# Minibinder substitutions against *Weissella confusa* thiamine phosphate synthase

The target is thiamine phosphate synthase from *Weissella confusa*.

Target sequence: MTFKAEQLASTLVIGSQYVDDVAGFVAQAVKAGVSMVILNEAQLTGVEKQNLAEYIRDVTRTADVAFMIADDVALAAAVGADGVYITAIVTK

Starting minibinder: VKVNSLNVLIAFPDYRKIDKLQVFATLEVDDDAEVEITIEAERKSDNRVKLTVKAKVRDDDDEMEVEEKLTFELDDDGVLRANVELEVED

Computed backbone of the complex, before any changes:
Amino acid sequence: MTFKAEQLASTLVIGSQYVDDVAGFVAQAVKAGVSMVILNEAQLTGVEKQNLAEYIRDVTRTADVAFMIADDVALAAAVGADGVYITAIVTK
Amino acid sequence: VKVNSLNVLIAFPDYRKIDKLQVFATLEVDDDAEVEITIEAERKSDNRVKLTVKAKVRDDDDEMEVEEKLTFELDDDGVLRANVELEVED
């Protein structure tokens, strides 16, 4: 899949540290027409994190919405996400 | 000038063949500044690629460089791993 810079303008960054029901929130955002979802999950690990990522991949793939995983490239490969998103915070 | 973050999105068209990555980089800065972003890719082997993303930021006489090095490696078990290094130079 080839991505365009305009897809970043309508992007949801989500994780369980932000909302109680990540899966439900993503489903609503996809119905609302976001162009990309980034999973930035800070609390869940292991199987729980993978199960969440697989659910989001399924929902986003069905709606033809781009799906990225923050930092965790092994998980992105395991669930077939479109790629990874890496943010380096800079402090002077 | 203050740089807040260097953000890199890497799209993988095929996780078993890390040779056609699509890379986007954006830089968050507080003020008007001259920004130059350079993205370099080097294939280290069939299973290992290194990306270097460098941002030079300049206003008046001040200059700052932020460099992010990402190494992607597909190991013998088929697991894709990443190493990320950040360097900041005032």

All structures here are models, and whether a substitution strengthens binding, weakens it or leaves it unchanged is computed rather than measured.

## The binder's fifth strand and the loop at position 15

The first variant, V66W, is predicted to bind far worse than the starting design. Val66, on the binder's fifth strand, rests against target Val90, whereas the tryptophan variant yields no reliable model of the complex. The indole is probably too bulky for this contact between small aliphatic groups, and the starting design remains the incumbent.

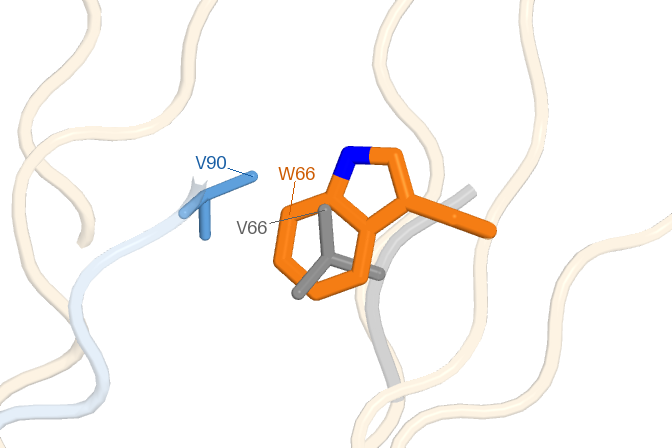
V66W beside target Val90, with the variant laid onto the earlier pose, the old side chain gray, the new one orange and the target blue. In every panel, a dashed line is a polar contact in that particular model; the text follows the consensus of the predictions, so the two can differ.

With Y15Q, predicted binding is much weaker. Binder Tyr15 reaches from a loop to lie against target Ala76, Ala77, Gly80 and Ala81, and hydrogen bonds to the backbone of Ala81 and Gly83. Glutamine leaves the binder's placement uncertain. It can form hydrogen bonds but lacks a broad ring, which may be what this surface of small residues needs.

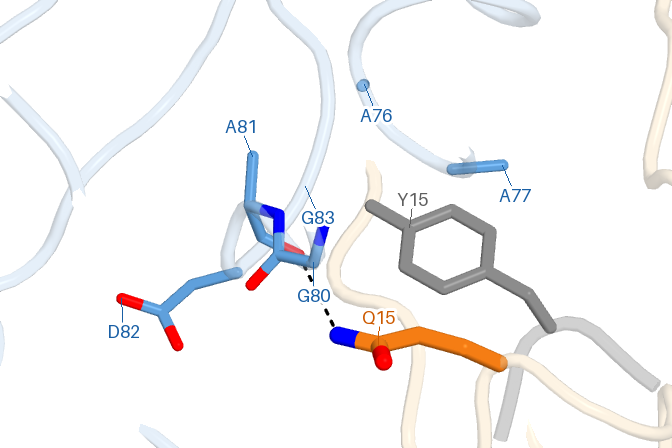
Y15Q with target Ala76, Ala77 and Gly80 to Gly83.

Y15P/E68V is computed to be unfavorable. Proline keeps only the contact with target Ala77 and forms none of the tyrosine's hydrogen bonds. On the fifth strand, Glu68 grazes target Ile86 and Ala88, and valine grazes Ala88 alone. Binder Phe12 gains packing against target Gly83 and Val84, apparently too little to compensate. The loss of tyrosine is the likelier cause, although the pair does not isolate it.

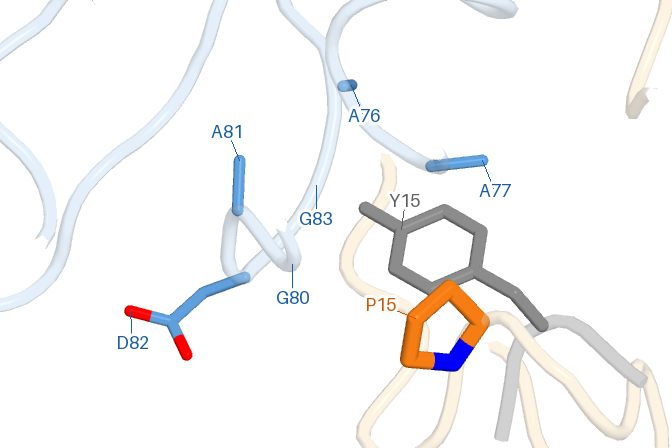
Y15P with target Ala76, Ala77 and Gly80 to Gly83.

F72W is predicted to bind far worse. Phe72, also on the binder's fifth strand, contacts the helical target residue Val73, but with tryptophan no dependable pose emerges. Since both side chains are aromatic, the size or shape of the indole is the probable obstacle.

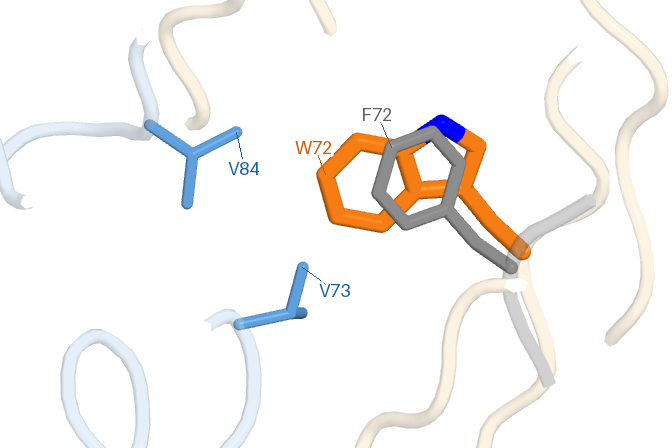
F72W with target Val73 and Val84.

Predicted binding is also much weaker for V1I/Y15A, whose complex cannot be modelled with confidence. Val1, at the binder's terminus, only brushes target Lys92, while alanine at position 15 removes both the ring and the hydroxyl. The second change plausibly matters more, though neither is tested alone.

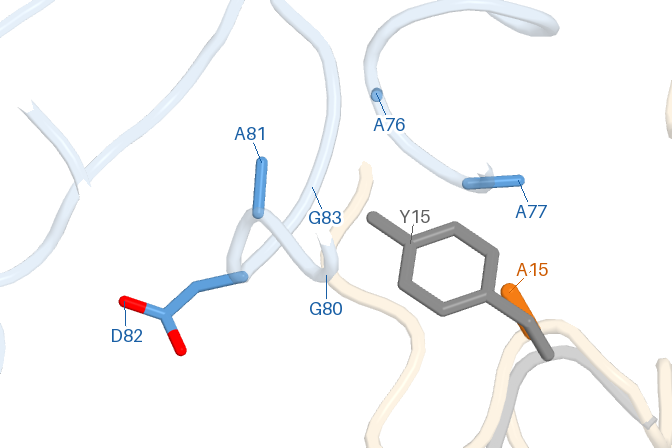
Y15A with target Ala76, Ala77 and Gly80 to Gly83.

Y15P/Q22L is computed to be strongly unfavorable. Gln22, on the binder's second strand, lies in marginal contact with target Met1, Thr2 and Phe3. Making it nonpolar while removing Tyr15 leaves no credible pose, and so no new contacts from which to apportion the effect.

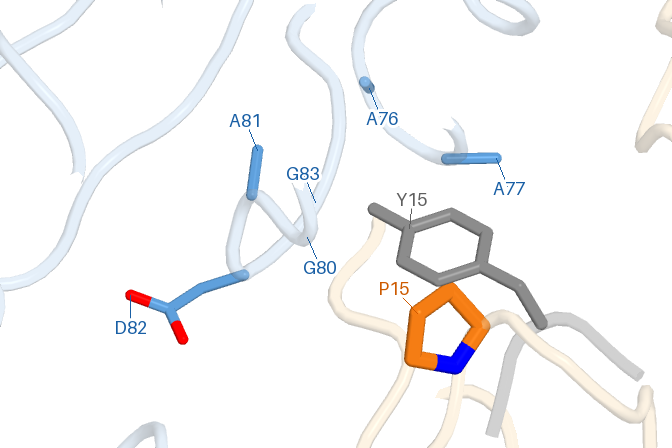
Y15P with target Ala76, Ala77 and Gly80 to Gly83.

## Aliphatic side chains of the sixth and first strands

The L80F variant is predicted to bind much worse. Leu80, on the binder's sixth strand, shares target Val73 with Phe72 and Ala82. With phenylalanine the binding arrangement becomes uncertain, perhaps because a rigid ring cannot fit among these neighbors.

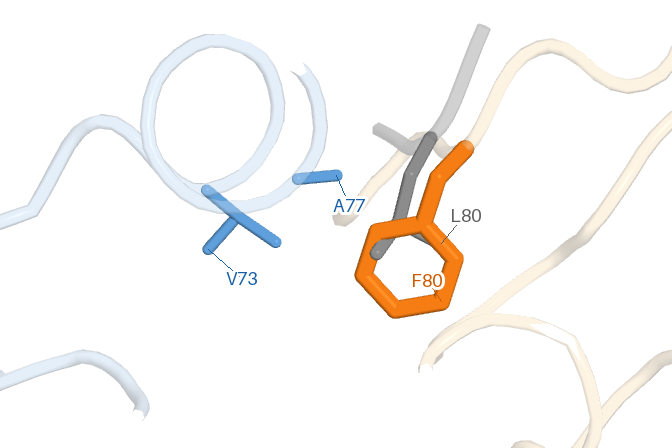
L80F with target Val73 and Ala77.

For I10F, predicted binding is far weaker. Ile10 belongs to the binder's first strand, which pairs with a target strand, and it meets target Val84 through both backbone hydrogen bonding and side-chain packing. The variant has no trustworthy pose, suggesting that a ring crowds the junction of the strands.

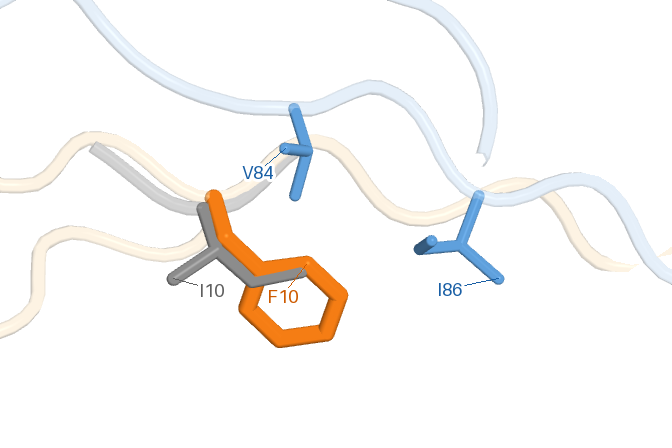
I10F with target Val84 and Ile86.

L6F, further along the same strand, is computed to be unfavorable. Phenylalanine preserves the backbone hydrogen bonding of Leu6 to target Ala88. Nearby, binder Asn7 gains a hydrogen bond to target Tyr85, while binder Ser5 loses contact with target Ile89. The ring may shift the strand a little, but these mixed changes do not clearly explain the result.

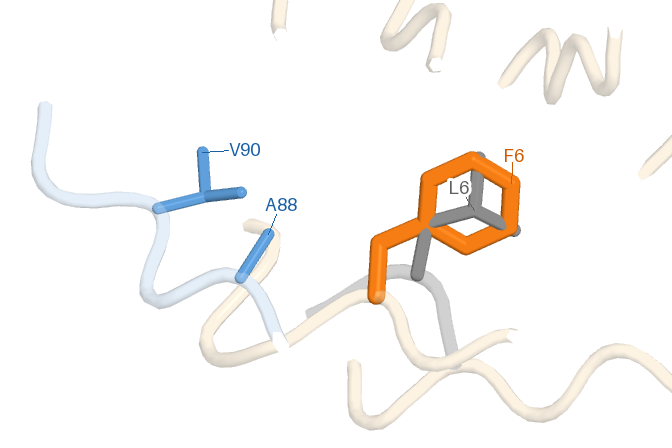
L6F with target Ala88 and Val90.

I10V is predicted to bind better and becomes the incumbent. Valine retains the backbone pairing with target Val84 but gives up the isoleucine's packing there, and binder Phe72 now reaches Val84. Removing a methyl group seems to make room for that ring while keeping the β-branching that suits a strand.

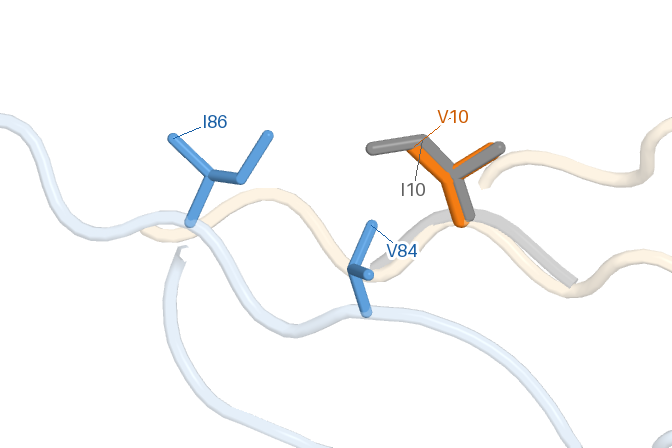
I10V with target Val84 and Ile86.

## The paired strand and its adjoining loop

Applied to the new incumbent, Y15P/E68V makes predicted binding far weaker. Tyr15 here hydrogen bonds to the backbone of target Ala76 and Ala81 and covers the same small residues as before, whereas proline touches only Ala77. Glu68 now packs against target Ala88, which valine scarcely reaches. Binder Phe12 gains contact with target Gly83 and Val84, as does binder Asp90 with target Lys92, but these additions appear not to offset the losses.

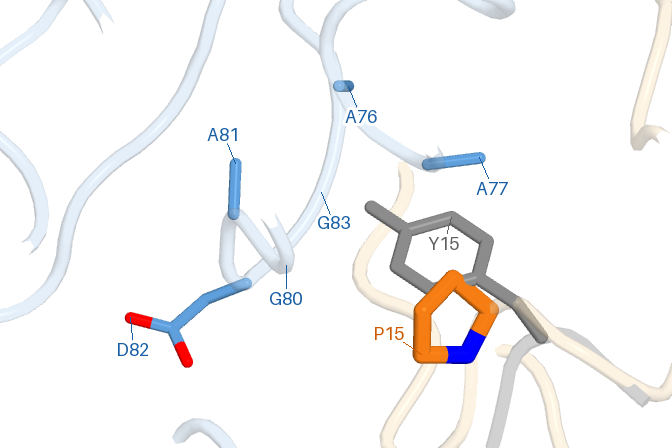
Y15P with target Ala76, Ala77 and Gly80 to Gly83.

L9R/F12R is computed to be highly unfavorable, with no well-defined complex. Binder Leu9 sits against target Phe3, Met36, Met68 and Tyr85, and Phe12 bonds through its backbone to target Asp82. Placing a charge in the hydrophobic surroundings of position 9 would be costly, although the arginine at position 12 may also contribute.

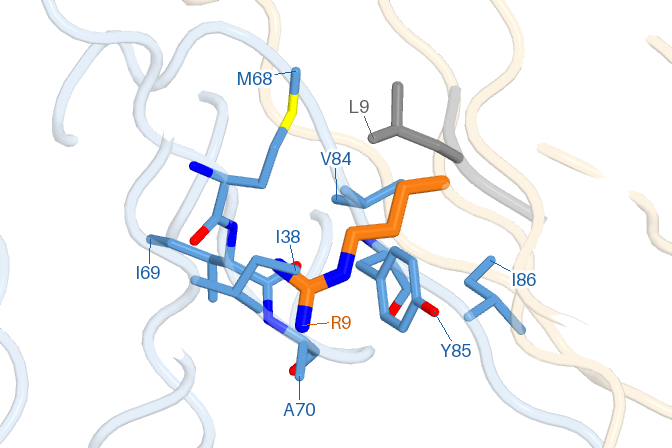
L9R laid onto the earlier pose, with target Ile38, Met68, Ile69, Ala70, Val84, Tyr85 and Ile86.

Predicted binding is stronger with V8T, which joins I10V in the incumbent. Threonine resembles valine in size and branching, and it keeps the first strand's backbone hydrogen bonding to target Ile86. The only contact change is that binder Glu68 ceases to pack against target Ala88, so the contacts leave the gain unexplained.

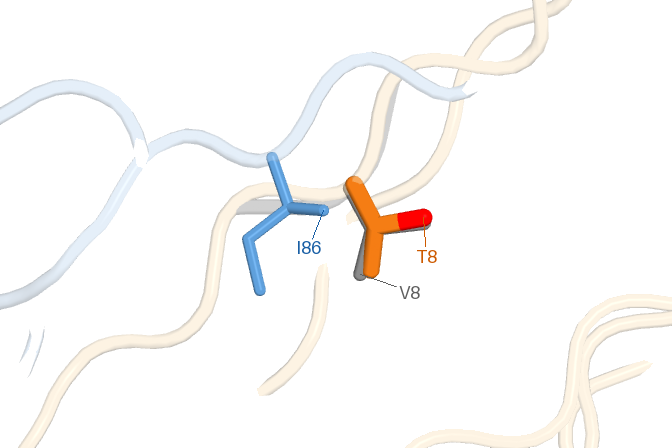
V8T with target Ile86.

## The patch formed by target Val73, Val84 and Ile86

F72G is predicted to bind far worse than the incumbent. Binder Phe72 now spans target Val73, Val84 and Ile86, and without its side chain the binder finds no convincing pose. Glycine presumably leaves a cavity and may loosen the strand. Together with the tryptophan result, this suggests a site closely matched to phenylalanine.

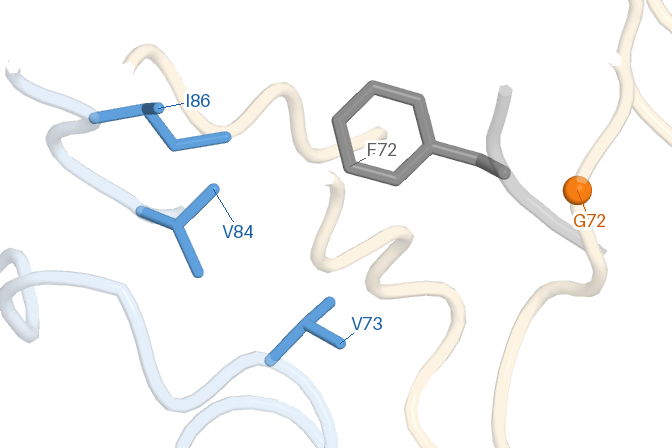
F72G laid onto the earlier pose, with target Val73, Val84 and Ile86.

V10L makes predicted binding much weaker. Leucine keeps the valine's backbone pairing and adds packing against target Val84 and Ile86, but binder Phe72 loses Val84. Added contact is therefore no guarantee of improvement. Across all the residues tried at position 10, the site appears to prefer β-branching and little bulk.

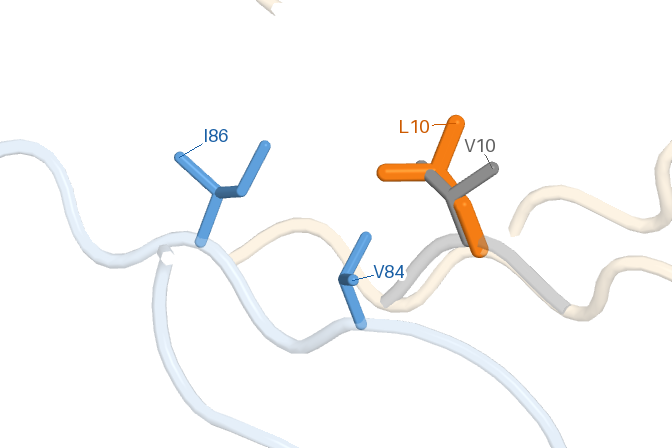
V10L with target Val84 and Ile86.

P13D/A82L is computed to be favorable, and both substitutions are carried forward. On the binder's sixth strand, Ala82 contacts target Val73, while leucine extends to Ile86 as well. In the loop, Pro13 just touches target Met1, and aspartate makes no persistent target contact. Binder Val3 gains backbone hydrogen bonding to target Lys92, and Tyr15 loses contact with target Gly80. Better filling of the hydrophobic patch is a reasonable explanation, but an effect of aspartate on the loop cannot be excluded.

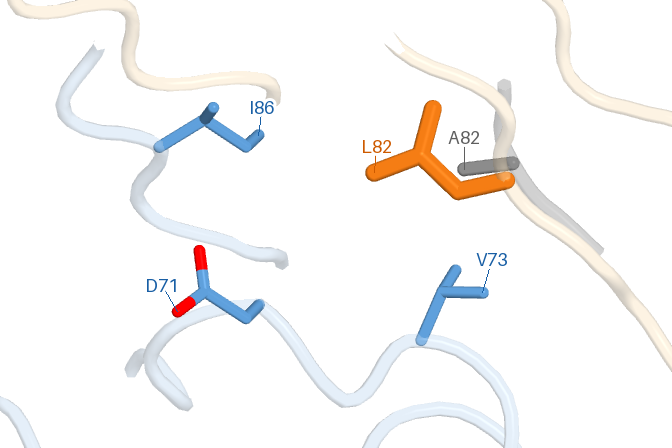
A82L with target Asp71, Val73 and Ile86.

## The interface as a whole

The best design combines V8T, I10V, P13D and A82L. It is predicted to bind far better than the starting design, and its interface is modelled with confidence.

Final minibinder: VKVNSLNTLVAFDDYRKIDKLQVFATLEVDDDAEVEITIEAERKSDNRVKLTVKAKVRDDDDEMEVEEKLTFELDDDGVLRLNVELEVED

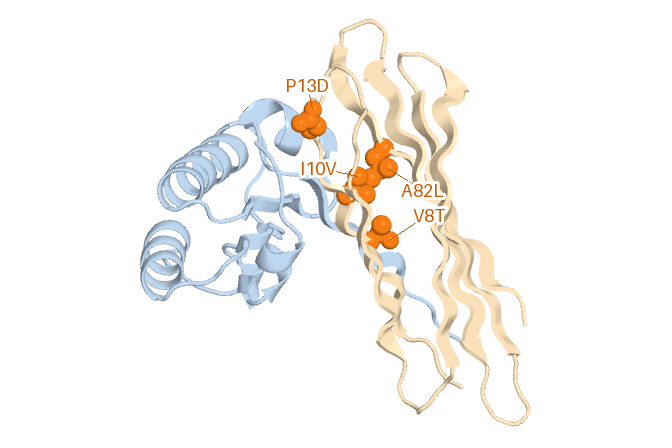
The final complex, with the target pale blue, the binder pale orange and the side chains that differ from the start as orange spheres.

The predictions favor a binder that pairs a strand with the target, using the backbone of binder residues 3, 4, 6, 8, 10 and 12 to bond along the stretch from target Lys92 to Asp82. Small β-branched side chains suit this strand, with threonine at position 8 and valine at 10, while Leu9 supplies a nonpolar partner for target Phe3, Met36, Met68 and Tyr85. The patch of target Val73, Val84 and Ile86 is best served by binder Phe72 and Leu80, probably helped by Leu82. Binder Val66 suits target Val90, and Tyr15 offers both a ring and hydrogen bonding to the alanine-rich surface around target Ala77.

The same predictions disfavor aromatic rings at binder positions 6, 10, 66 and 80, leucine at 10, tryptophan or glycine at 72, and paired arginines at 9 and 12. Every variant lacking Tyr15 is also predicted to bind worse. Added bulk appears useful only where there is room for it without displacing an existing contact.